Fitting a nanobody to an insect UDP-glucuronosyltransferase

A lone tyrosine is the only aromatic residue in this site on a UDP-glucuronosyltransferase from Apocrita, the group of wasps, bees and ants. It sits on a helix among leucine and alanine side chains, with charged residues and a proline-rich loop nearby. The binder was a 115-residue nanobody, numbered here straight along its chain, with no antibody scheme applied. All the structures and effects on binding came from computer prediction, not from experiments.

Target sequence: MAIETLPREALLAFYASFAKIAPVKVLMKCSNTTKLPPGLPSNVMTLPWIQQIAVLRHKNTRVFITHGGLMGTQEAFYYGIPMIGIPVFADQIKNVRILVNKNMACMLNPDNINEETVDAALNALLKDPKYR

Starting nanobody: QVQLQESGGGLVQPGGSLRLSCAASGSISSFNTVGWYRQPPGKQREWVATIFRSGTKSYADSVKGRFAISRDNAKNTVYLQMNDLKPEDTAVYYCNAYRNGVDSWGQGTQVTVSS

Modelled complex:
């Protein structure tokens, strides 16, 4: 999922929250880094392409941030990786809601992404035992 | 829209230190980011350092470990402490604040590191 398609305020909120969770590393798919706002934290690595299944299978992977597409959410669920879902379309909303009910996701409304909402979602998934 | 004014620039020898200040005409605590950019001679403006609304900080690789950004919300002021200065740090330094789709920029302060 190419995070650079989010509005600037949302990207900056993620930047701030990613910086707070250091030394946890963030792997972010980005095909054109010149479109990203400045301020990318040092614990964030960008790649134009990510082998998603290999990353999700890795024992050190703790959180998957996604728009909630069916295949990606099923893959993360299979490997037990809790998710932050940022659904845009109705099918993505349904997919993420199912995962929230199973304690496998937090939903972020794309129209309400800020430091507080991102912090809450990341802290919940990294710290709350119900997402294990 | 906030007005920003930088100060503290000057001429310094390599290895020296300077502290830049950026005074804001209003509250800076509500901005998504406040930070510093620089424009070296003949080059495009480049990002240096940012403080996010929560106080979290981020730095460009070229200045990490040498520069420190801070802010004083009560004084509506942002600072950039620049240590171990190098000739490549020579630039006009600009203060920036971003909120709700709007960038506010200062007029800049010249920093020259002469070898």
């Amino acid at each position: 999922m190419a995070i650079e398609t989010l509005p600037r305020e949302a990207l900056l909120a993620f930047y701030a929250s990613f910086a707070k969770i250091a030394p946890v590393k963030v792997l972010m798919k980005c095909s054109n880094t010149t479109k990203l706002p400045p301020g990318l934290p040092s614990n964030v690595m960008t790649l134009p392409w990510i082998q998603q299944i290999a990353v999700l299978r890795h024992k050190n992977t703790r959180v998957f941030i996604t728009h909630g597409g069916l295949m990606g959410t099923q893959e993360a669920f299979y490997y037990g990786i809790p998710m932050i879902g940022i659904p845009v379309f109705a099918d993505q909303i349904k997919n993420v809601r199912i995962l929230v009910n199973k304690n496998m996701a937090c939903m972020l409304n794309p129209d309400n992404i800020n430091e507080e909402t991102v912090d809450a979602a990341l802290n919940a998934l990294l710290k709350d035992p119900k997402y294990r | 829209q906030v007005q920003l004014q930088e100060s503290g620039g000057g001429l310094v020898q390599p290895g020296g230190s300077l502290r830049l200040s950026c005074a804001a005409s209003g509250s800076i605590s509500s901005f998504n980011t406040v930070g510093w950019y620089r424009q070296p001679p003949g080059k495009q403006r480049e990002w240096v350092a940012t403080i996010f609304r929560s106080g979290t900080k981020s730095y460009a690789d070229s200045v990490k470990g040498r520069f420190a950004i801070s802010r004083d919300n009560a004084k509506n002021t942002v600072y950039l402490q620049m240590n171990d200065l190098k000739p490549e740090d020579t630039a006009v330094y600009y203060c920036n604040a971003y909120r709700n789709g709007v960038d506010s920029w200062g007029q800049g302060t010249q920093v020259t590191v002469s070898s």

In the starting model, the nanobody's Phe52, in CDR2, lay against that tyrosine, Tyr15, and the target's Leu12 and Ala16. The rest of CDR2 reached the target's Lys20, Gly39 and Glu115, while CDR3 met its Arg8, Glu9 and Leu12. From the nanobody's framework, Tyr37 and Trp47 rested on the target loop around Pro38, and Lys64 hydrogen-bonded to the target's Ser42.

Mutant 1. The Phe52Tyr and Ser54Phe variant was predicted to bind far less avidly than the starting design. Both positions are in CDR2, where Ser54 had hydrogen-bonded to the target's Glu115, and the mutant had no reliable docked position. Phenylalanine at 54 is bulky and has no hydroxyl to offer a carboxylate, while tyrosine at 52 brings a polar group to a largely nonpolar patch. Either could have contributed.

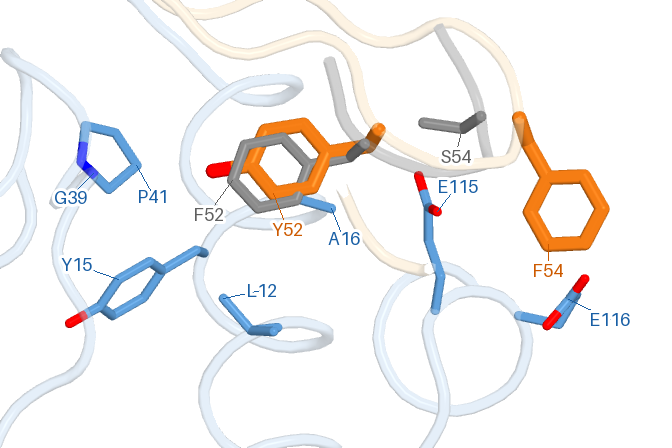
Phe52Tyr and Ser54Phe near target Leu12, Tyr15, Ala16 and Glu115, with old side chains gray, new ones orange and target residues blue. Throughout, dashed lines are the polar contacts of just the one model drawn; some don't hold up in repeat predictions, and the text doesn't count them.

Mutant 2. Applied to the starting design, Phe52Tyr and Tyr98Glu were predicted to be very detrimental to binding. Tyr98, in CDR3, had packed against the target's Arg8, Glu9 and Leu12 and hydrogen-bonded to Glu9. No convincing complex emerged. Glutamate would remove the ring and put a negative charge beside an acidic residue, though its effect could not be separated from that of Tyr52.

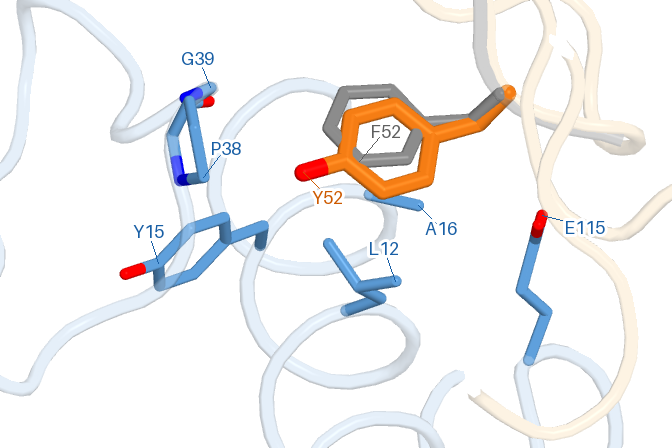
Phe52Tyr, laid onto the earlier design's pose, near target Leu12, Tyr15, Ala16 and Gly39.

Mutant 3. With Phe52Lys and Ser58Met, the modelled interaction was strongly disfavoured. Ser58, in CDR2, had hydrogen-bonded to the backbone of the target's Gly39, which methionine's side chain is poorly equipped to do. Lysine, meanwhile, replaced a flat hydrophobic ring with a flexible, charged chain. The mutant's placement was uncertain, so these remained inferences from the old contacts.

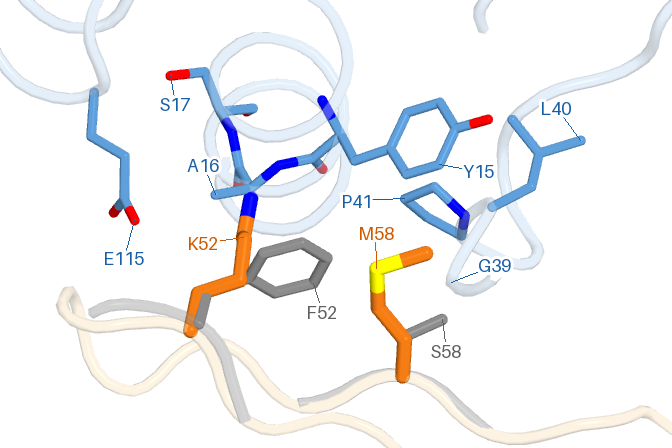
Phe52Lys and Ser58Met, laid onto the earlier design's pose, near target Tyr15, Ala16, Gly39 and Pro41.

Mutant 4. The Arg53Lys and Thr56Val variant outperformed the starting design in predicted binding. In CDR2, Lys53 kept the backbone hydrogen bond that arginine had made to the target's Glu115. Thr56 had leaned on the target's Lys20, and valine reached Ala19 as well. Trading a hydroxyl for a methyl plausibly suited alanine and the hydrocarbon stem of lysine, although neither mutation was tested alone. Both were carried forward.

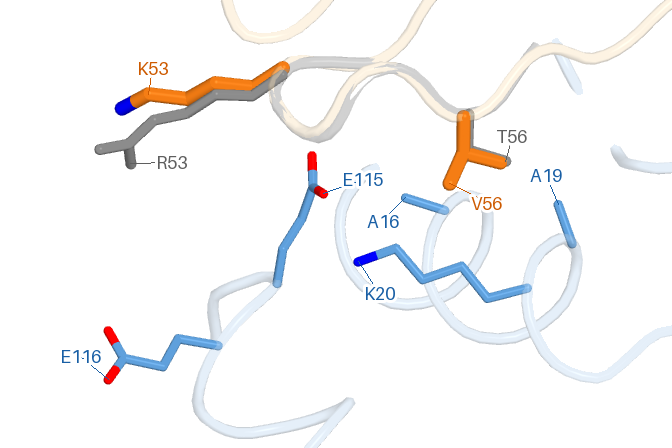
Thr56Val and Arg53Lys with target Ala16, Ala19, Lys20 and Glu115.

Mutant 5. The Phe52Asn and Ser58Arg variant was expected to bind much less avidly than the best design so far, and it found no dependable binding position. Asparagine is small and polar, an unlikely substitute for a ring covering the target's Leu12, Tyr15 and Ala16. Arginine may also have been too long for the spot where serine met the target's Gly39.

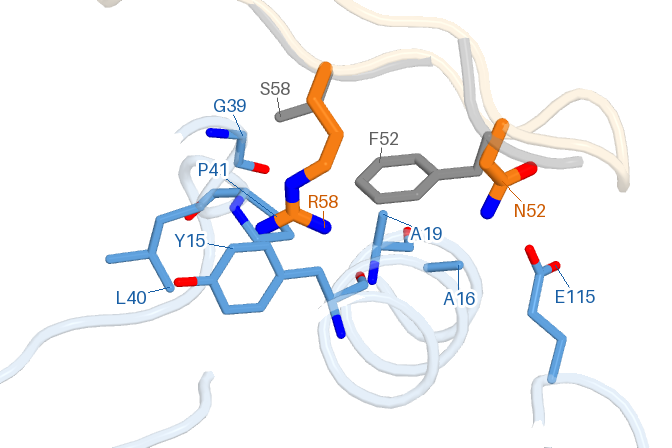
Ser58Arg and Phe52Asn, laid onto the earlier design's pose, near target Tyr15, Ala16, Gly39 and Pro41.

Mutant 6. Applied to the best design so far, Phe52Tyr and Lys53Arg were predicted to be detrimental to binding. Tyr52 kept phenylalanine's packing partners and gained a hydrogen bond to the backbone of the target's Gly39, while Arg53 kept the backbone bond to the target's Glu115. The contacts therefore did not explain the decline. A new hydrogen bond need not repay the cost of taking a hydroxyl out of water, but the return to arginine could also have mattered.

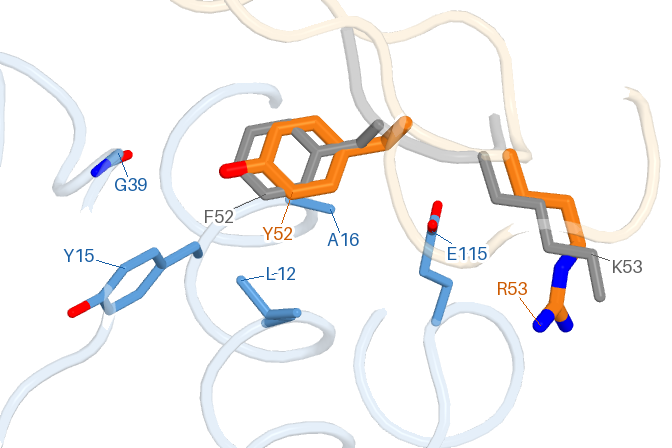
Phe52Tyr and Lys53Arg with target Leu12, Tyr15, Ala16, Gly39 and Glu115.

Mutant 7. With Asn32Thr and Tyr98Lys, the computed interaction was heavily disfavoured. Asn32, in CDR1, had only grazed the target's Glu9, Leu12 and Glu115, so Tyr98 had more to lose. Lysine might seem a good partner for the target's Glu9, but it would also sit near Arg8 and lacks a ring to cover Leu12. The model could not settle on a complex.

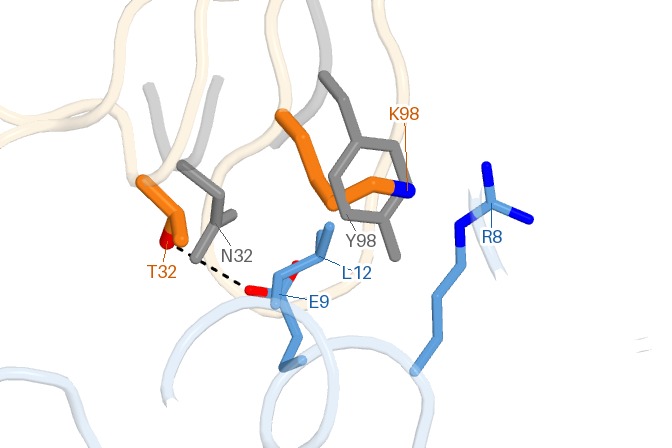
Tyr98Lys and Asn32Thr with target Arg8, Glu9 and Leu12.

Mutant 8. The Val56Pro variant surpassed the best design so far in predicted binding. Valine had touched the target's Ala19 and Lys20, whereas proline sat against Ala16 and Lys20. Its compact nonpolar ring may have fitted this face of the helix better, and its restricted backbone may have steadied CDR2. As the only mutation, Pro56 could take the credit, and it was kept.

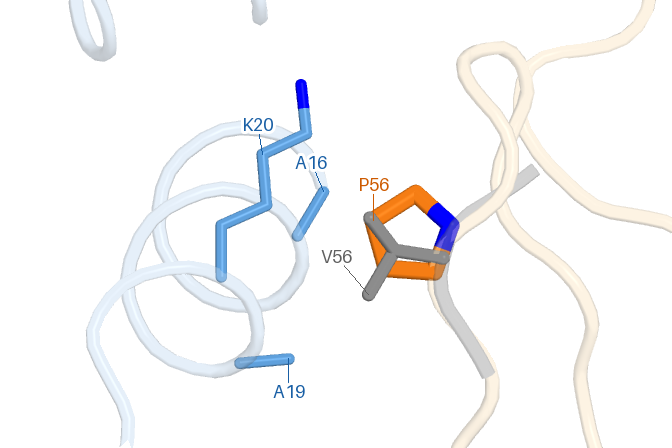
Val56Pro with target Ala16, Ala19 and Lys20.

Mutant 9. The Asn32Tyr and Tyr98Gln variant was predicted to bind far less avidly than the best design so far, with no trustworthy docked arrangement. Glutamine could in principle still hydrogen-bond to the target's Glu9, but would not reproduce tyrosine's broad packing surface. Acidic, basic and neutral replacements at 98 had now all fared badly, pointing to the ring, although each came with a second mutation. Here, Tyr32 might also have crowded the interface's edge.

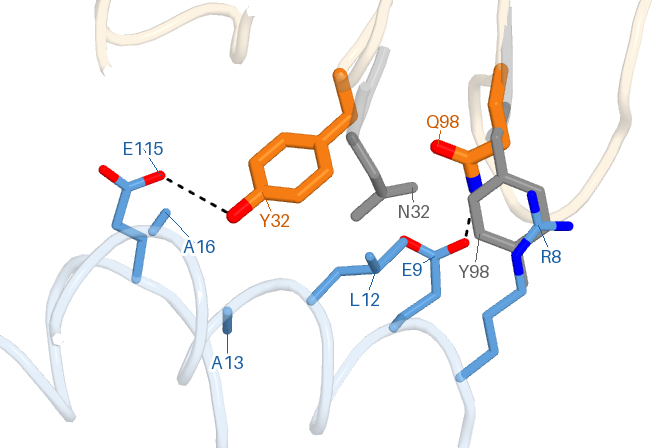
Tyr98Gln and Asn32Tyr with target Arg8, Glu9, Leu12 and Glu115.

Mutant 10. Applied together, Phe52Leu and Asp103Tyr were predicted to be severely detrimental to binding. Asp103, in CDR3, had formed a salt bridge with the target's Arg8, which uncharged tyrosine cannot do. Leucine kept position 52 hydrophobic but offered a smaller, branched surface to the target helix. No credible complex was found, and either loss might have been responsible.

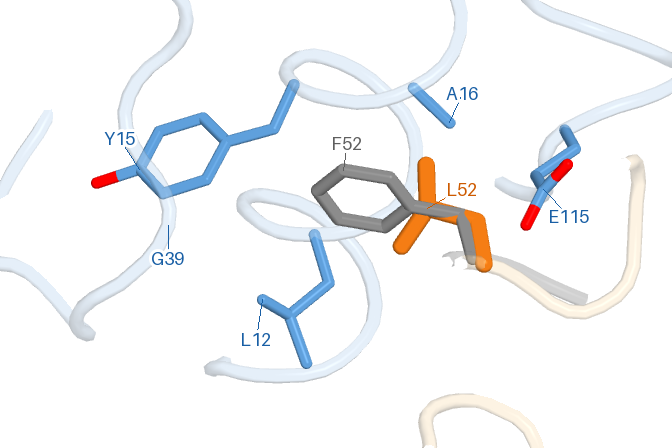
Phe52Leu, laid onto the earlier design's pose, near target Leu12, Tyr15 and Ala16.

Mutant 11. With Ser54Thr and Ser58Thr, the modelled interaction was favoured over that of the best design so far. Ser54 by now hydrogen-bonded to the target's Lys20 as well as Glu115, and threonine kept those bonds while adding packing against Glu115. Thr58 kept serine's bond to the backbone of the target's Gly39, lost one to Leu40, and shifted its packing from Gly39 to Pro41. Adding a methyl while retaining the hydroxyl probably gave a snugger fit at one or both positions. Both mutations were carried forward.

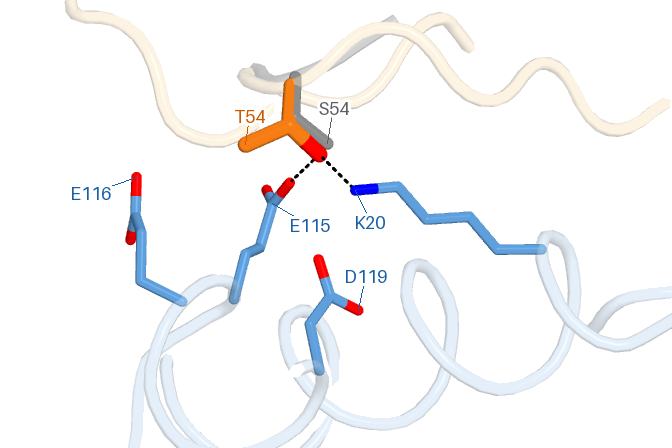
Ser54Thr with target Lys20, Glu115, Glu116 and Asp119.

Mutant 12. The Thr33Asp and Pro56Gly variant fell far short of the best design so far in predicted binding, and its position on the target was unresolved. Thr33, in CDR1, had packed against the target's Leu12, an unwelcoming neighbour for a charged aspartate. Glycine removed the ring that had met the target's Ala16 and Lys20, and probably loosened CDR2.

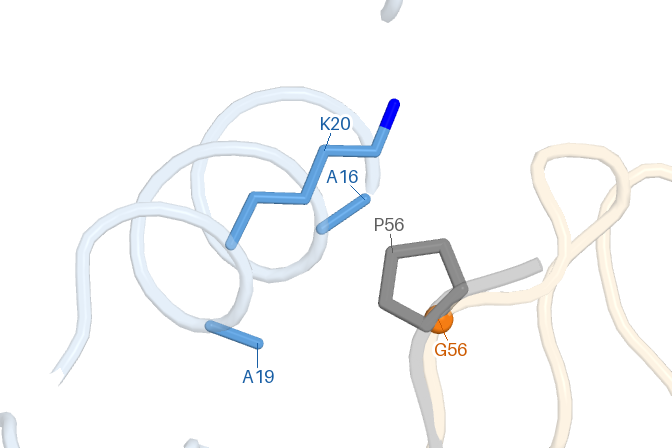
Pro56Gly, laid onto the earlier design's pose, near target Ala16, Ala19 and Lys20.

Mutant 13. The Thr33Met and Thr54His variant was expected to bind much less avidly than the best design so far. Both mutations put larger side chains where threonine had fitted closely, against the target's Leu12 at position 33 and its Lys20 and Glu115 at position 54. Crowding was a plausible cause, but with no well-defined complex it could not be checked.

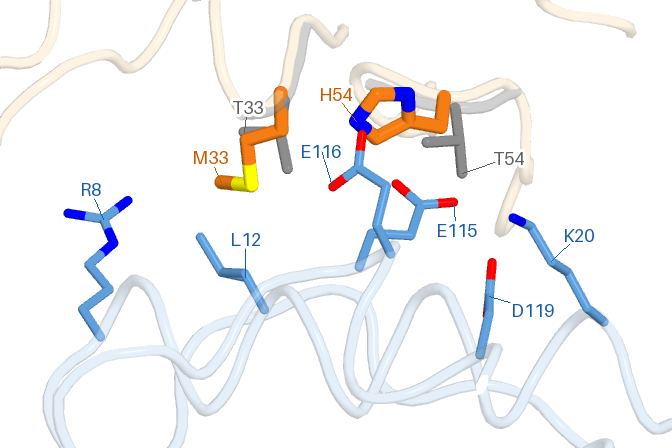
Thr54His and Thr33Met with target Leu12, Lys20 and Glu115.

Mutant 14. Applied to the best design so far, Pro56Thr and Lys57Ile were predicted to be detrimental to binding. Thr56 touched the target's Ala16 and Lys20 just as proline had, and neither side chain at 57, also in CDR2, made a lasting target contact. With the partners unchanged, losing proline's rigidity or nonpolar character was a reasonable guess, though an indirect effect of Ile57 remained possible.

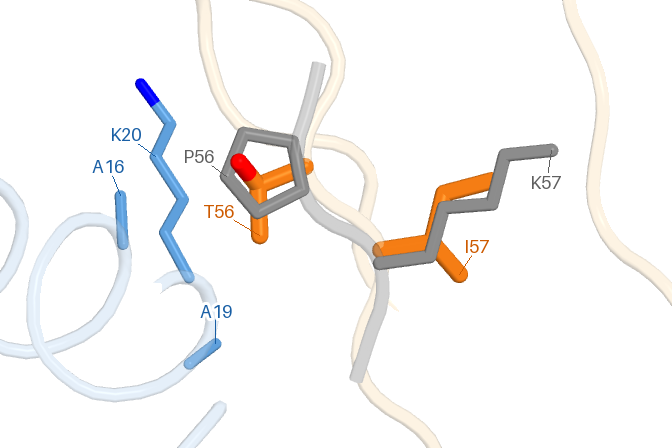
Pro56Thr and Lys57Ile with target Ala16, Ala19 and Lys20.

Mutant 15. With Thr54Ser and Asn100Arg, the computed interaction was essentially unaffected. Ser54 gave up the packing against the target's Glu115 but kept the hydrogen bonds to it and Lys20. In CDR3, Arg100 merely brushed the target's Glu9, as asparagine had. This suggested that the hydroxyl at 54 mattered more than the methyl, unless the two mutations offset each other. Neither was kept.

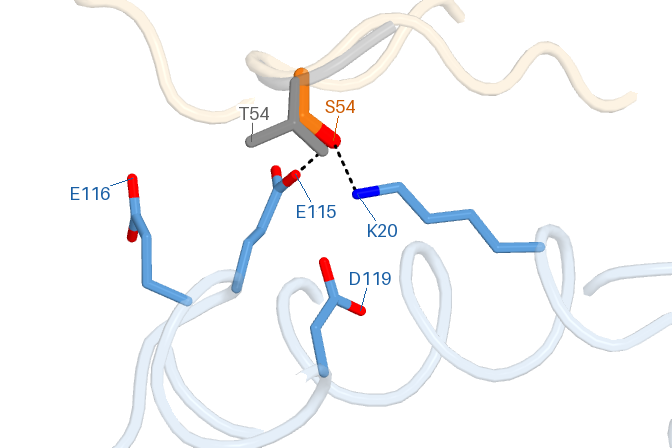
Thr54Ser with target Lys20, Glu115, Glu116 and Asp119.

The best design overall was mutant 11, which differed from the start by Arg53Lys, Ser54Thr, Thr56Pro and Ser58Thr, all in CDR2. It was predicted to bind far better than the starting nanobody, with a confidently modelled interface.

Final nanobody: QVQLQESGGGLVQPGGSLRLSCAASGSISSFNTVGWYRQPPGKQREWVATIFKTGPKTYADSVKGRFAISRDNAKNTVYLQMNDLKPEDTAVYYCNAYRNGVDSWGQGTQVTVSS

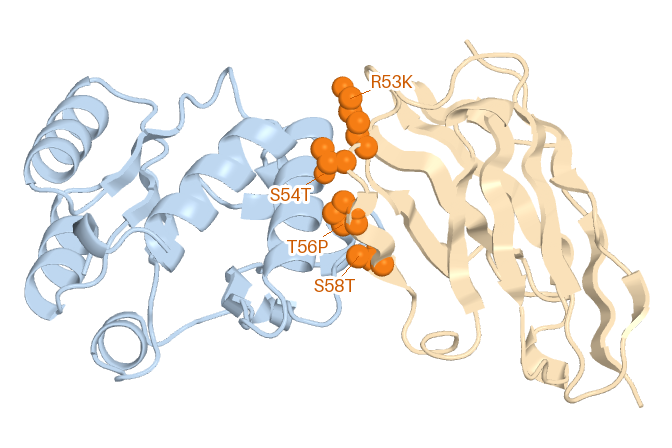
The whole final complex, with the target pale blue, the nanobody pale orange and the side chains that differ from the start as orange spheres.

For this target, the predictions favoured two aromatic anchors on the binder: Phe52 over the target's Leu12, Tyr15 and Ala16, and Tyr98 against its Arg8, Glu9 and Leu12. Every mutant that replaced either was predicted to bind worse, though always alongside another mutation. Supporting contacts came from the binder's Thr33 on Leu12, its Asp103 paired with Arg8, its backbone at Lys53 and Gly101 bonded to Glu115 and Glu9 respectively, and its Tyr37 and Trp47 on the Pro38 loop.

Around those anchors, the models favoured compact side chains in CDR2: proline at 56 against the target's Ala16 and Lys20, threonine or serine at 54 to hydrogen-bond with Lys20 and Glu115, and threonine at 58 beside Gly39 and Pro41. They argued against giving up either aromatic anchor, the salt bridge or the proline, against bulk at 33, 54 or 58, and against new charges on the target's nonpolar patch.